Designing a nanobody against a periplasmic heavy metal sensor

The target, a Campylobacterota periplasmic heavy metal sensor or one domain of it: MLKKSKYLLSAALLGLLVSFTPASQLEAAPMKKGSKPFLIQNPNLPHLTMLVKKMWDSKELALTPKQKKELLQVRKQTLSSVMGLKKKIMPLEQKIAKLSQQGVAPQELKSLVDKVASYKAQATMTHLQCIYDTKKILSKEQLRTLLHK

The starting nanobody, numbered sequentially like the target: QVQLQESGGGLVQAGGSLRLSCAASEHTFNPYIVGWFRQAPGKEREFVAAIDWSSGSTYYADSVKGRFTISRDNAKRTQYLQMSSLKPEDTAVYYCAADFLGGTLRKPELVDYWGQGTQVTVSS

This is the structural model for those sequences.
């Protein structure tokens, strides 16, 4: 499970695919639209609240008014948690980067790194909760439609 | 919490121009899409324009195409709506809007964060 997140974190290098050049695995790549570098990057952990918004009025998805209300509540809860965690993570990452640039030894950064890791774990739990809550609202057929399965 | 603040509204003659600005209060606010909606008296809030923050792709309501231009300044965390060839029917409260978690910014109910609104009045 954890090994698959490494693929997504490094996937921006040059793009080896049919439509992307392959050689950028280690270079600074442009941040992709919708990138969430704090989270496990795996196709089996989809960003359902984004997919639902993209198909909000789709006849194929056919969300009911009750489902729309419940999905907006899930999105609001997810939004609040993600914003709160981002406000805690970003300043700590900036501080770690600054201290590293000043030559501070890695062992002296451990407490800051551990704190960031704890907040990133909370971000993963938020993502898993969002998937869980969204799946409870949708039918199996609706979920297959979102995932093109 | 995140606050979006509009500025640049006011009274202008038909055919005139205004530029609206919207800034976020938090430097950690990195939305996927930002844009504008407007609401005239007695009407529902309607989409005006949006810009995808990373790609710079722009989208406009048919009623404003060719007259309005949306843009962004990443360093200032600010988006702009340049309004030209203004008409009396453009009179409305203009709201800054953002999509933070990804998706779309096409309907009011799908907006993650709103601004407080700025009045634009176009006199004949």
């Amino acid at each position: 499970m954890l090994k698959k997140s490494k693929y997504l974190l490094s996937a921006a290098l040059l793009g080896l695919l049919v439509s992307f050049t392959p050689a950028s695995q280690l270079e600074a790549a442009p941040m992709k639209k919708g990138s969430k570098p704090f989270l496990i990057q795996n196709p089996n952990l989809p960003h359902l609240t984004m997919l639902v918004k993209k198909m909000w009025d789709s006849k194929e998805l056919a969300l009911t008014p009750k489902q729309k209300k419940e999905l907006l509540q899930v999105r609001k809860q997810t939004l609040s948690s993600v914003m709160g965690l981002k406000k805690k993570i970003m300043p700590l990452e900036q501080k770690i980067a600054k201290l590293s640039q000043q030559g501070v030894a890695p062992q002296e950064l451990k407490s800051l790194v551990d704190k960031v890791a704890s907040y990133k774990a909370q971000a993963t739990m938020t993502h898993l909760q969002c998937i869980y809550d969204t799946k409870k609202i949708l039918s199996k057929e609706q979920l297959r439609t979102l995932l093109h399965k | 919490q995140v606050q979006l603040q509009e500025s640049g509204g006011g009274l202008v003659q038909a055919g005139g121009s205004l530029r609206l600005s919207c800034a976020a209060s938090e430097h950690t606010f990195n939305p996927y899409i930002v844009g504008w909606f407007r609401q005239a008296p007695g009407k529902e809030r309607e989409f005006v324009a949006a810009i995808d923050w990373s790609s710079g792709s722009t989208y406009y309501a048919d009623s404003v195409k060719g007259r309005f231009t949306i843009s962004r300044d990443n360093a200032k965390r600010t988006q702009y709506l340049q309004m030209s060839s203004l008409k009396p029917e453009d009179t409305a409260v203009y709201y800054c809007a953002a999509d933070f978690l990804g998706g779309t910014l096409r309907k009011p109910e799908l907006v993650d964060y709103w601004g407080q609104g700025t009045q634009v009045t176009v006199s004949s």

The target site is mostly helical, mixing basic residues (Lys53, Arg75, Lys86, Lys87) with nonpolar ones (Leu79, Val82, Met83, Met90), while loops supply Lys33, Trp56 and Asp57. All structures and outcomes here are model predictions, unverified by measurement. Each step makes substitutions in the parent, the best nanobody so far.

1. Does changing aspartate 99 to lysine and glycine 103 to tyrosine improve binding? No, a large regression is predicted. In the parent's CDR3 loop, Asp99 forms salt bridges with target Lys53 and Arg75, while Gly103 grazes target Met50, Lys53 and Lys54. The variant has no reliable pose. Charge repulsion at 99 or crowding at 103 could be responsible.

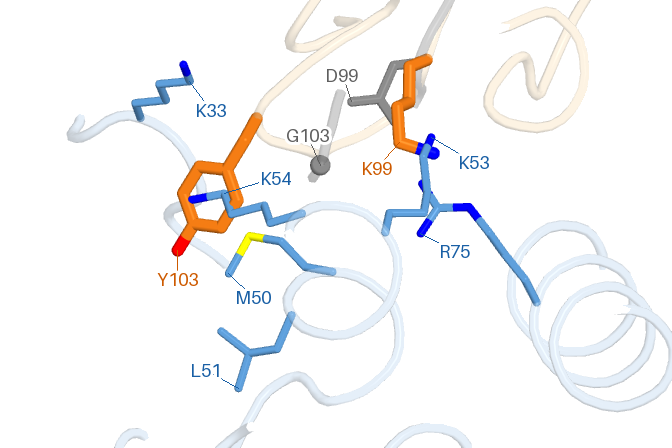
Lys99 and Tyr103 overlaid on the parent's pose near target Lys53 and Arg75, with old side chains gray, new ones orange and target residues blue. These views use one predicted model apiece and draw its polar contacts as dashes; some don't hold up in repeat predictions, and the text doesn't count them.

2. Would glycine 103 to asparagine with threonine 104 to valine disrupt binding? Yes, severely, the model predicts, and it cannot place the variant with confidence. The parent's Thr104 rests against target Lys53 and hydrogen bonds to it through the backbone. Valine keeps threonine's shape but lacks its hydroxyl, and asparagine restricts a backbone that glycine leaves flexible. Either might unsettle CDR3.

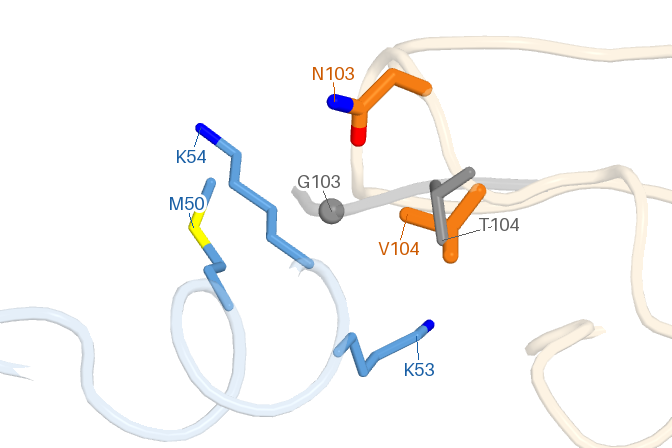
Asn103 and Val104 with target Met50, Lys53 and Lys54.

3. Is tyrosine 32 to isoleucine with glutamate 109 to leucine a downgrade? Yes, a steep predicted downgrade, with no dependable pose. In the parent, CDR1's Tyr32 lies against target Lys33 and Gly34 and hydrogen bonds to the latter's backbone. CDR3's Glu109 touches and hydrogen bonds to target Trp56. Neither new side chain can form hydrogen bonds, which may explain the loss.

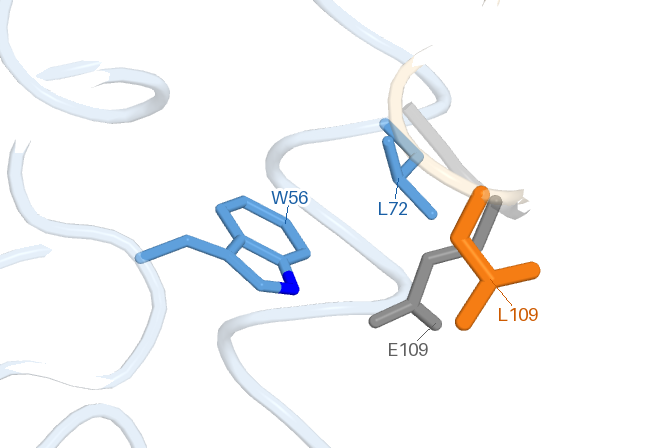
The Leu109 substitution overlaid on the parent's pose beside target Trp56 and Leu72.

4. Does phenylalanine 100 to tryptophan increase binding, decrease it or leave it unchanged? Predicted binding decreases sharply. Phe100, in CDR3, sits against target Leu79 and Met83, but with tryptophan no convincing pose emerges. The larger double ring is probably too bulky for this spot.

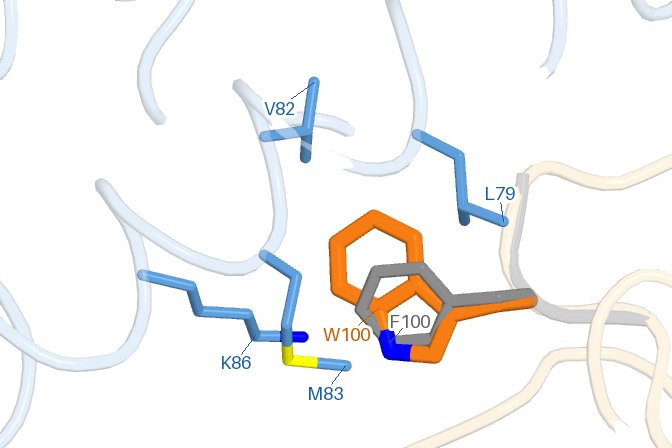
Trp100 overlaid on the parent's pose near target Leu79, Val82 and Met83.

5. Does aspartate 99 to threonine with glycine 102 to leucine represent an improvement? No, a major computed regression, leaving the pose uncertain. Threonine lacks the charge behind Asp99's two salt bridges. Leucine adds bulk where the backbone of Gly102 hydrogen bonds to target Arg75. Their effects cannot be separated here.

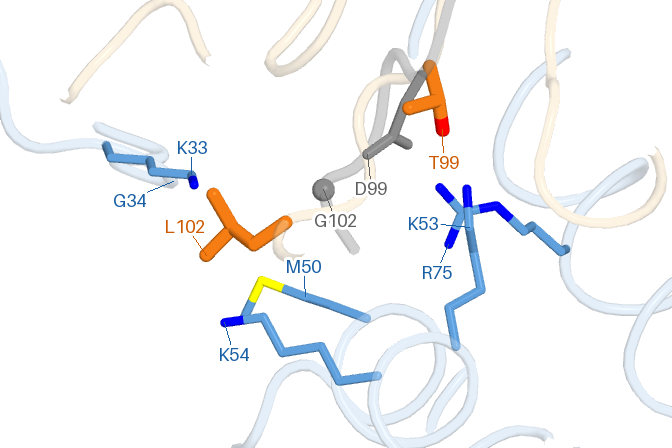
Thr99 and Leu102 overlaid on the parent's pose near target Lys53 and Arg75.

6. Would phenylalanine 100 to methionine disrupt binding? No, it enhances predicted binding. Met100 meets the same target residues, Leu79 and Met83, and the pose shifts. A slim, flexible side chain may settle onto this nonpolar patch more easily than a rigid ring, consistent with tryptophan's result. This variant becomes the parent.

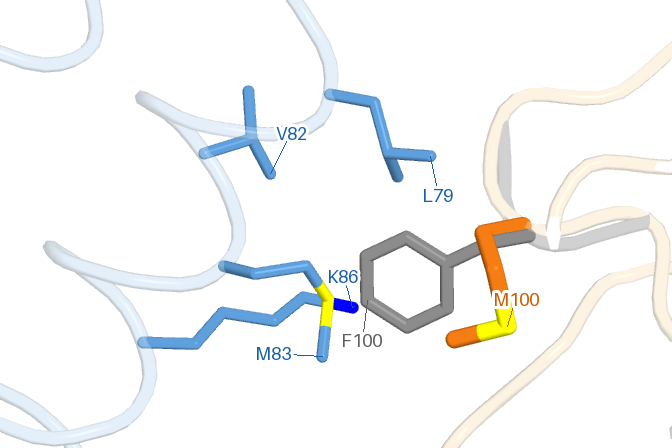
Met100 with target Leu79, Val82, Met83 and Lys86.

7. Should glycine 103 to aspartate with aspartate 112 to asparagine count as a downgrade? Yes, a large one in the model, which finds no trustworthy pose. The parent's Asp112, in CDR3, forms a salt bridge with target Arg75 and touches target Leu79. Asparagine keeps the size but loses the charge. That could matter, as could giving up Gly103.

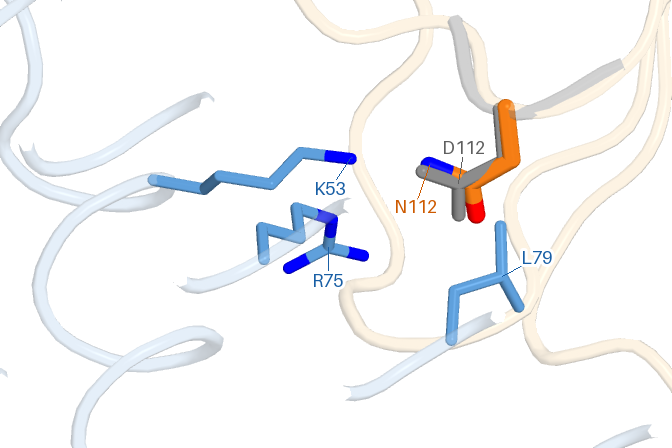
The Asn112 substitution overlaid on the parent's pose near target Lys53, Arg75 and Leu79.

8. With asparagine 30 to serine and threonine 104 to serine, does binding rise, fall or hold? It is predicted to rise. Ser30, in CDR1, only brushes target Lys86, as asparagine does, and Ser104 keeps the backbone hydrogen bond to target Lys53. These contacts do not explain the gain. Both substitutions carry forward.

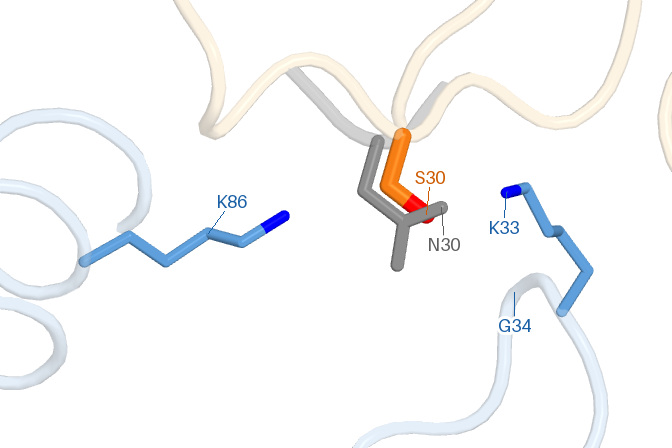
The Ser30 substitution with target Lys33, Gly34 and Lys86.

9. Does threonine 28 to tyrosine with serine 54 to glutamate improve binding? Yes, an improvement is predicted. In CDR1, Thr28 reaches only target Met90, whereas Tyr28 spreads across target Met83, Lys86, Lys87 and Met90. An aromatic ring suits methionines and the hydrocarbon stems of lysines. Glu54, in CDR2, merely skims target Lys32 and Lys33, so tyrosine seems the likelier contributor. Both join the parent.

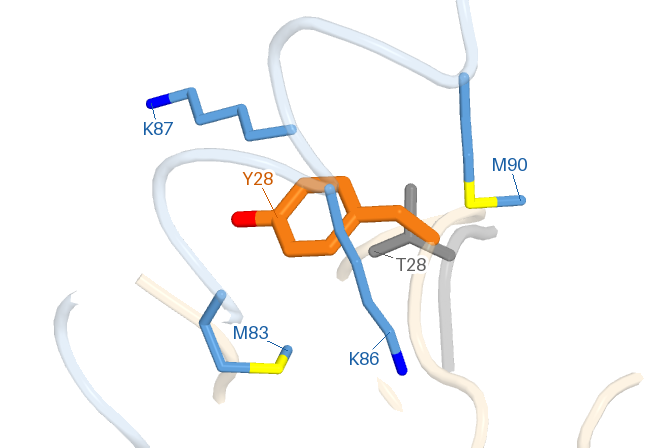
The Tyr28 substitution with target Met83, Lys86, Lys87 and Met90.

10. Would isoleucine 33 to leucine with glutamate 54 to serine disrupt binding? No, modelled binding looks undisturbed. Binder position 33, in CDR1, has no lasting target contact either way, and Ser54 skims the same lysines as glutamate. A new backbone hydrogen bond from Ser30 to target Lys86 brings no net gain. The parent stays.

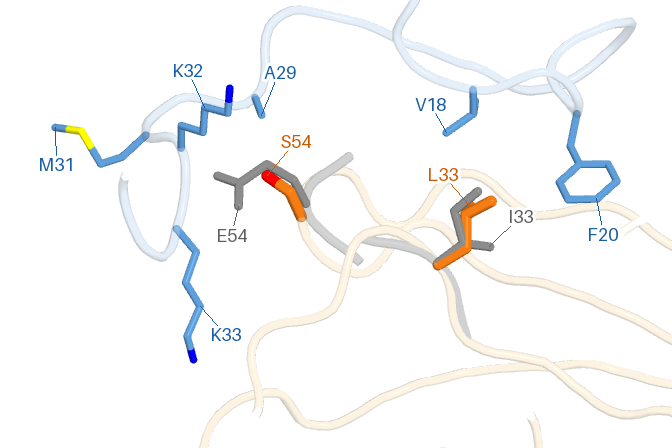
Leu33 and Ser54 near target Met31, Lys32 and Lys33, with the parent overlaid on the new pose.

11. Is aspartate 99 to tyrosine with tyrosine 113 to tryptophan a downgrade? Yes, a severe predicted downgrade, without a credible pose. Position 99 loses its charge, and a larger ring arrives where CDR3's Tyr113 lies against target Leu79 and Met83. Lost salt bridges, crowding or both may be responsible.

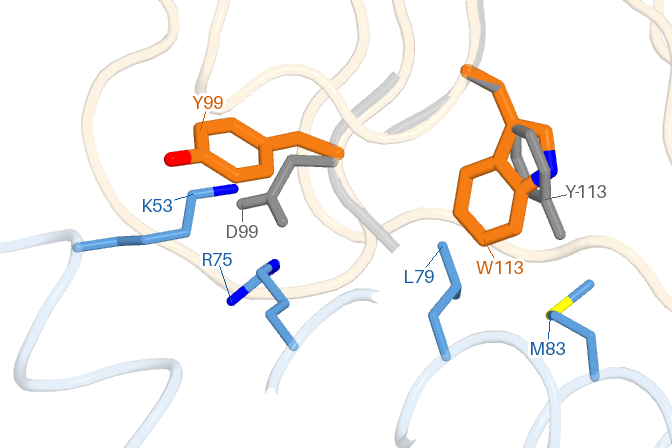
Tyr99 and Trp113 overlaid on the parent's pose near target Lys53, Arg75, Leu79 and Met83.

12. Do glutamate 54 to serine and tyrosine 59 to arginine increase binding, decrease it or neither? Computed binding is about unchanged. Ser54 just grazes target Lys33, and position 59, also in CDR2, stays free of steady target contact. Glu54 again looks dispensable, which supports Tyr28 as the source of step 9's gain. The parent is retained.

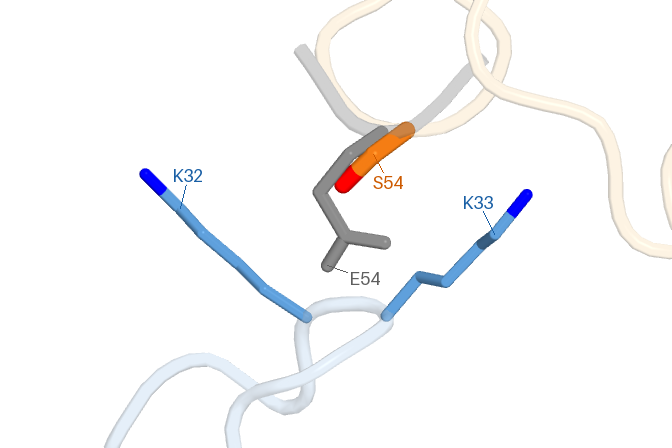
The Ser54 substitution with target Lys32 and Lys33.

13. Does aspartate 99 to tyrosine alone improve binding? No, a large regression is predicted, and the pose is unresolved. This substitution suffices for a loss like that in step 11, so Trp113 cannot be judged. A neutral ring apparently cannot replace a carboxylate bridging target Lys53 and Arg75.

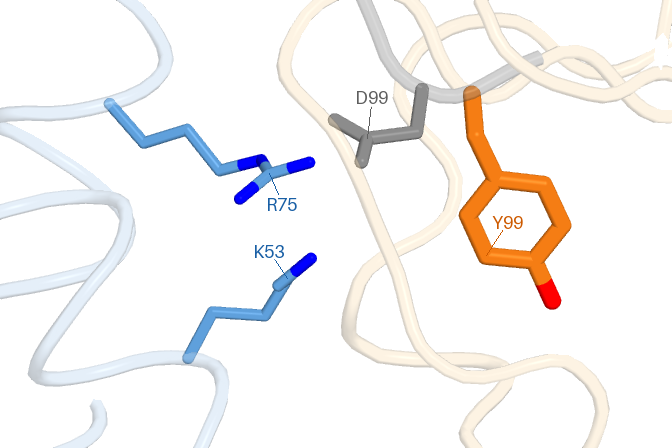
Tyr99 with target Lys53 and Arg75.

14. Would tyrosine 32 to lysine with aspartate 99 to threonine disrupt binding? Yes, predicted binding is heavily disrupted. Tyr32 now rests on target Lys33 and Lys36, but the binder's Lys32 holds no steady contact, perhaps through charge repulsion. Thr99 offers a hydrogen bond to target Lys53 in place of the salt bridges. Binder Leu101, Gly102 and Tyr113 also lose contacts with target Thr78, Arg75 and Leu79, respectively, suggesting that CDR3 loosens.

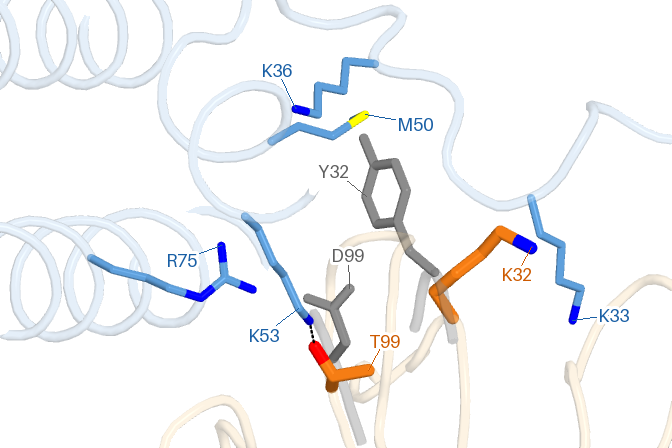
Binder Lys32 and Thr99 with target Lys33, Lys36, Lys53 and Arg75.

15. Is tyrosine 28 to threonine with methionine 100 to phenylalanine a downgrade? Yes, the model predicts a downgrade. Thr28 gives up tyrosine's broad contact and scarcely reaches target Met90, while Phe100 keeps target Met83 but loses Leu79. Binder Phe29 gains target Met83 and Lys86, but Leu101 loses target Thr49 and Tyr113 loses target Met83. The result agrees with steps 6 and 9, and the parent stands.

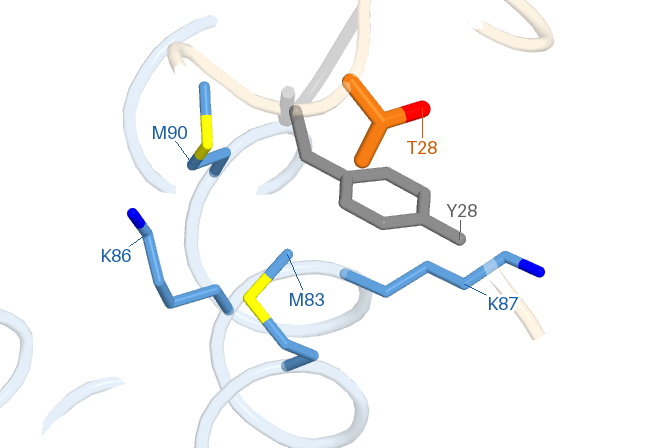
The Thr28 substitution with target Met83, Lys86, Lys87 and Met90.

The best design comes from step 9 and carries Tyr28, Ser30, Glu54, Met100 and Ser104. It is predicted to bind far better than the starting nanobody, with moderate confidence in its interface.

Its sequence: QVQLQESGGGLVQAGGSLRLSCAASEHYFSPYIVGWFRQAPGKEREFVAAIDWESGSTYYADSVKGRFTISRDNAKRTQYLQMSSLKPEDTAVYYCAADMLGGSLRKPELVDYWGQGTQVTVSS

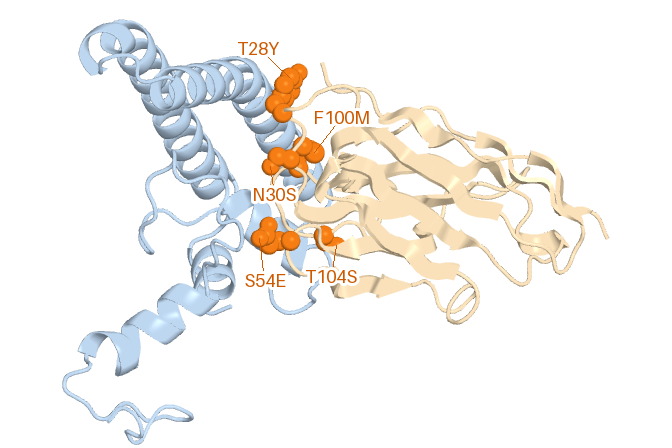
The final complex, with the target pale blue, the binder pale orange and side chains that differ from the start as orange spheres.

The predictions favor a binder anchored by CDR3, with acidic Asp99 facing target Lys53 and Arg75, and Asp112 also pairing with Arg75. Nonpolar Met100 and Leu101, together with Tyr113, cover the target helix around Leu79 and Met83. Glu109 and Leu110 meet target Trp56, and Lys107 pairs with target Asp57, though it sits near the like-charged target Lys68. In CDR1, the predictions favor tyrosines at 28, across the target's methionines and lysines, and at 32, against target Lys33 and Lys36. Binder positions 33, 54 and 59 appear tolerant.

The clearest things to avoid are losing the acid at 99 and placing tryptophan at 100. Keeping Gly102, Gly103 and a small hydroxyl side chain at 104 also looks prudent, although the evidence there, as for 32, 109, 112 and 113, comes only from paired substitutions.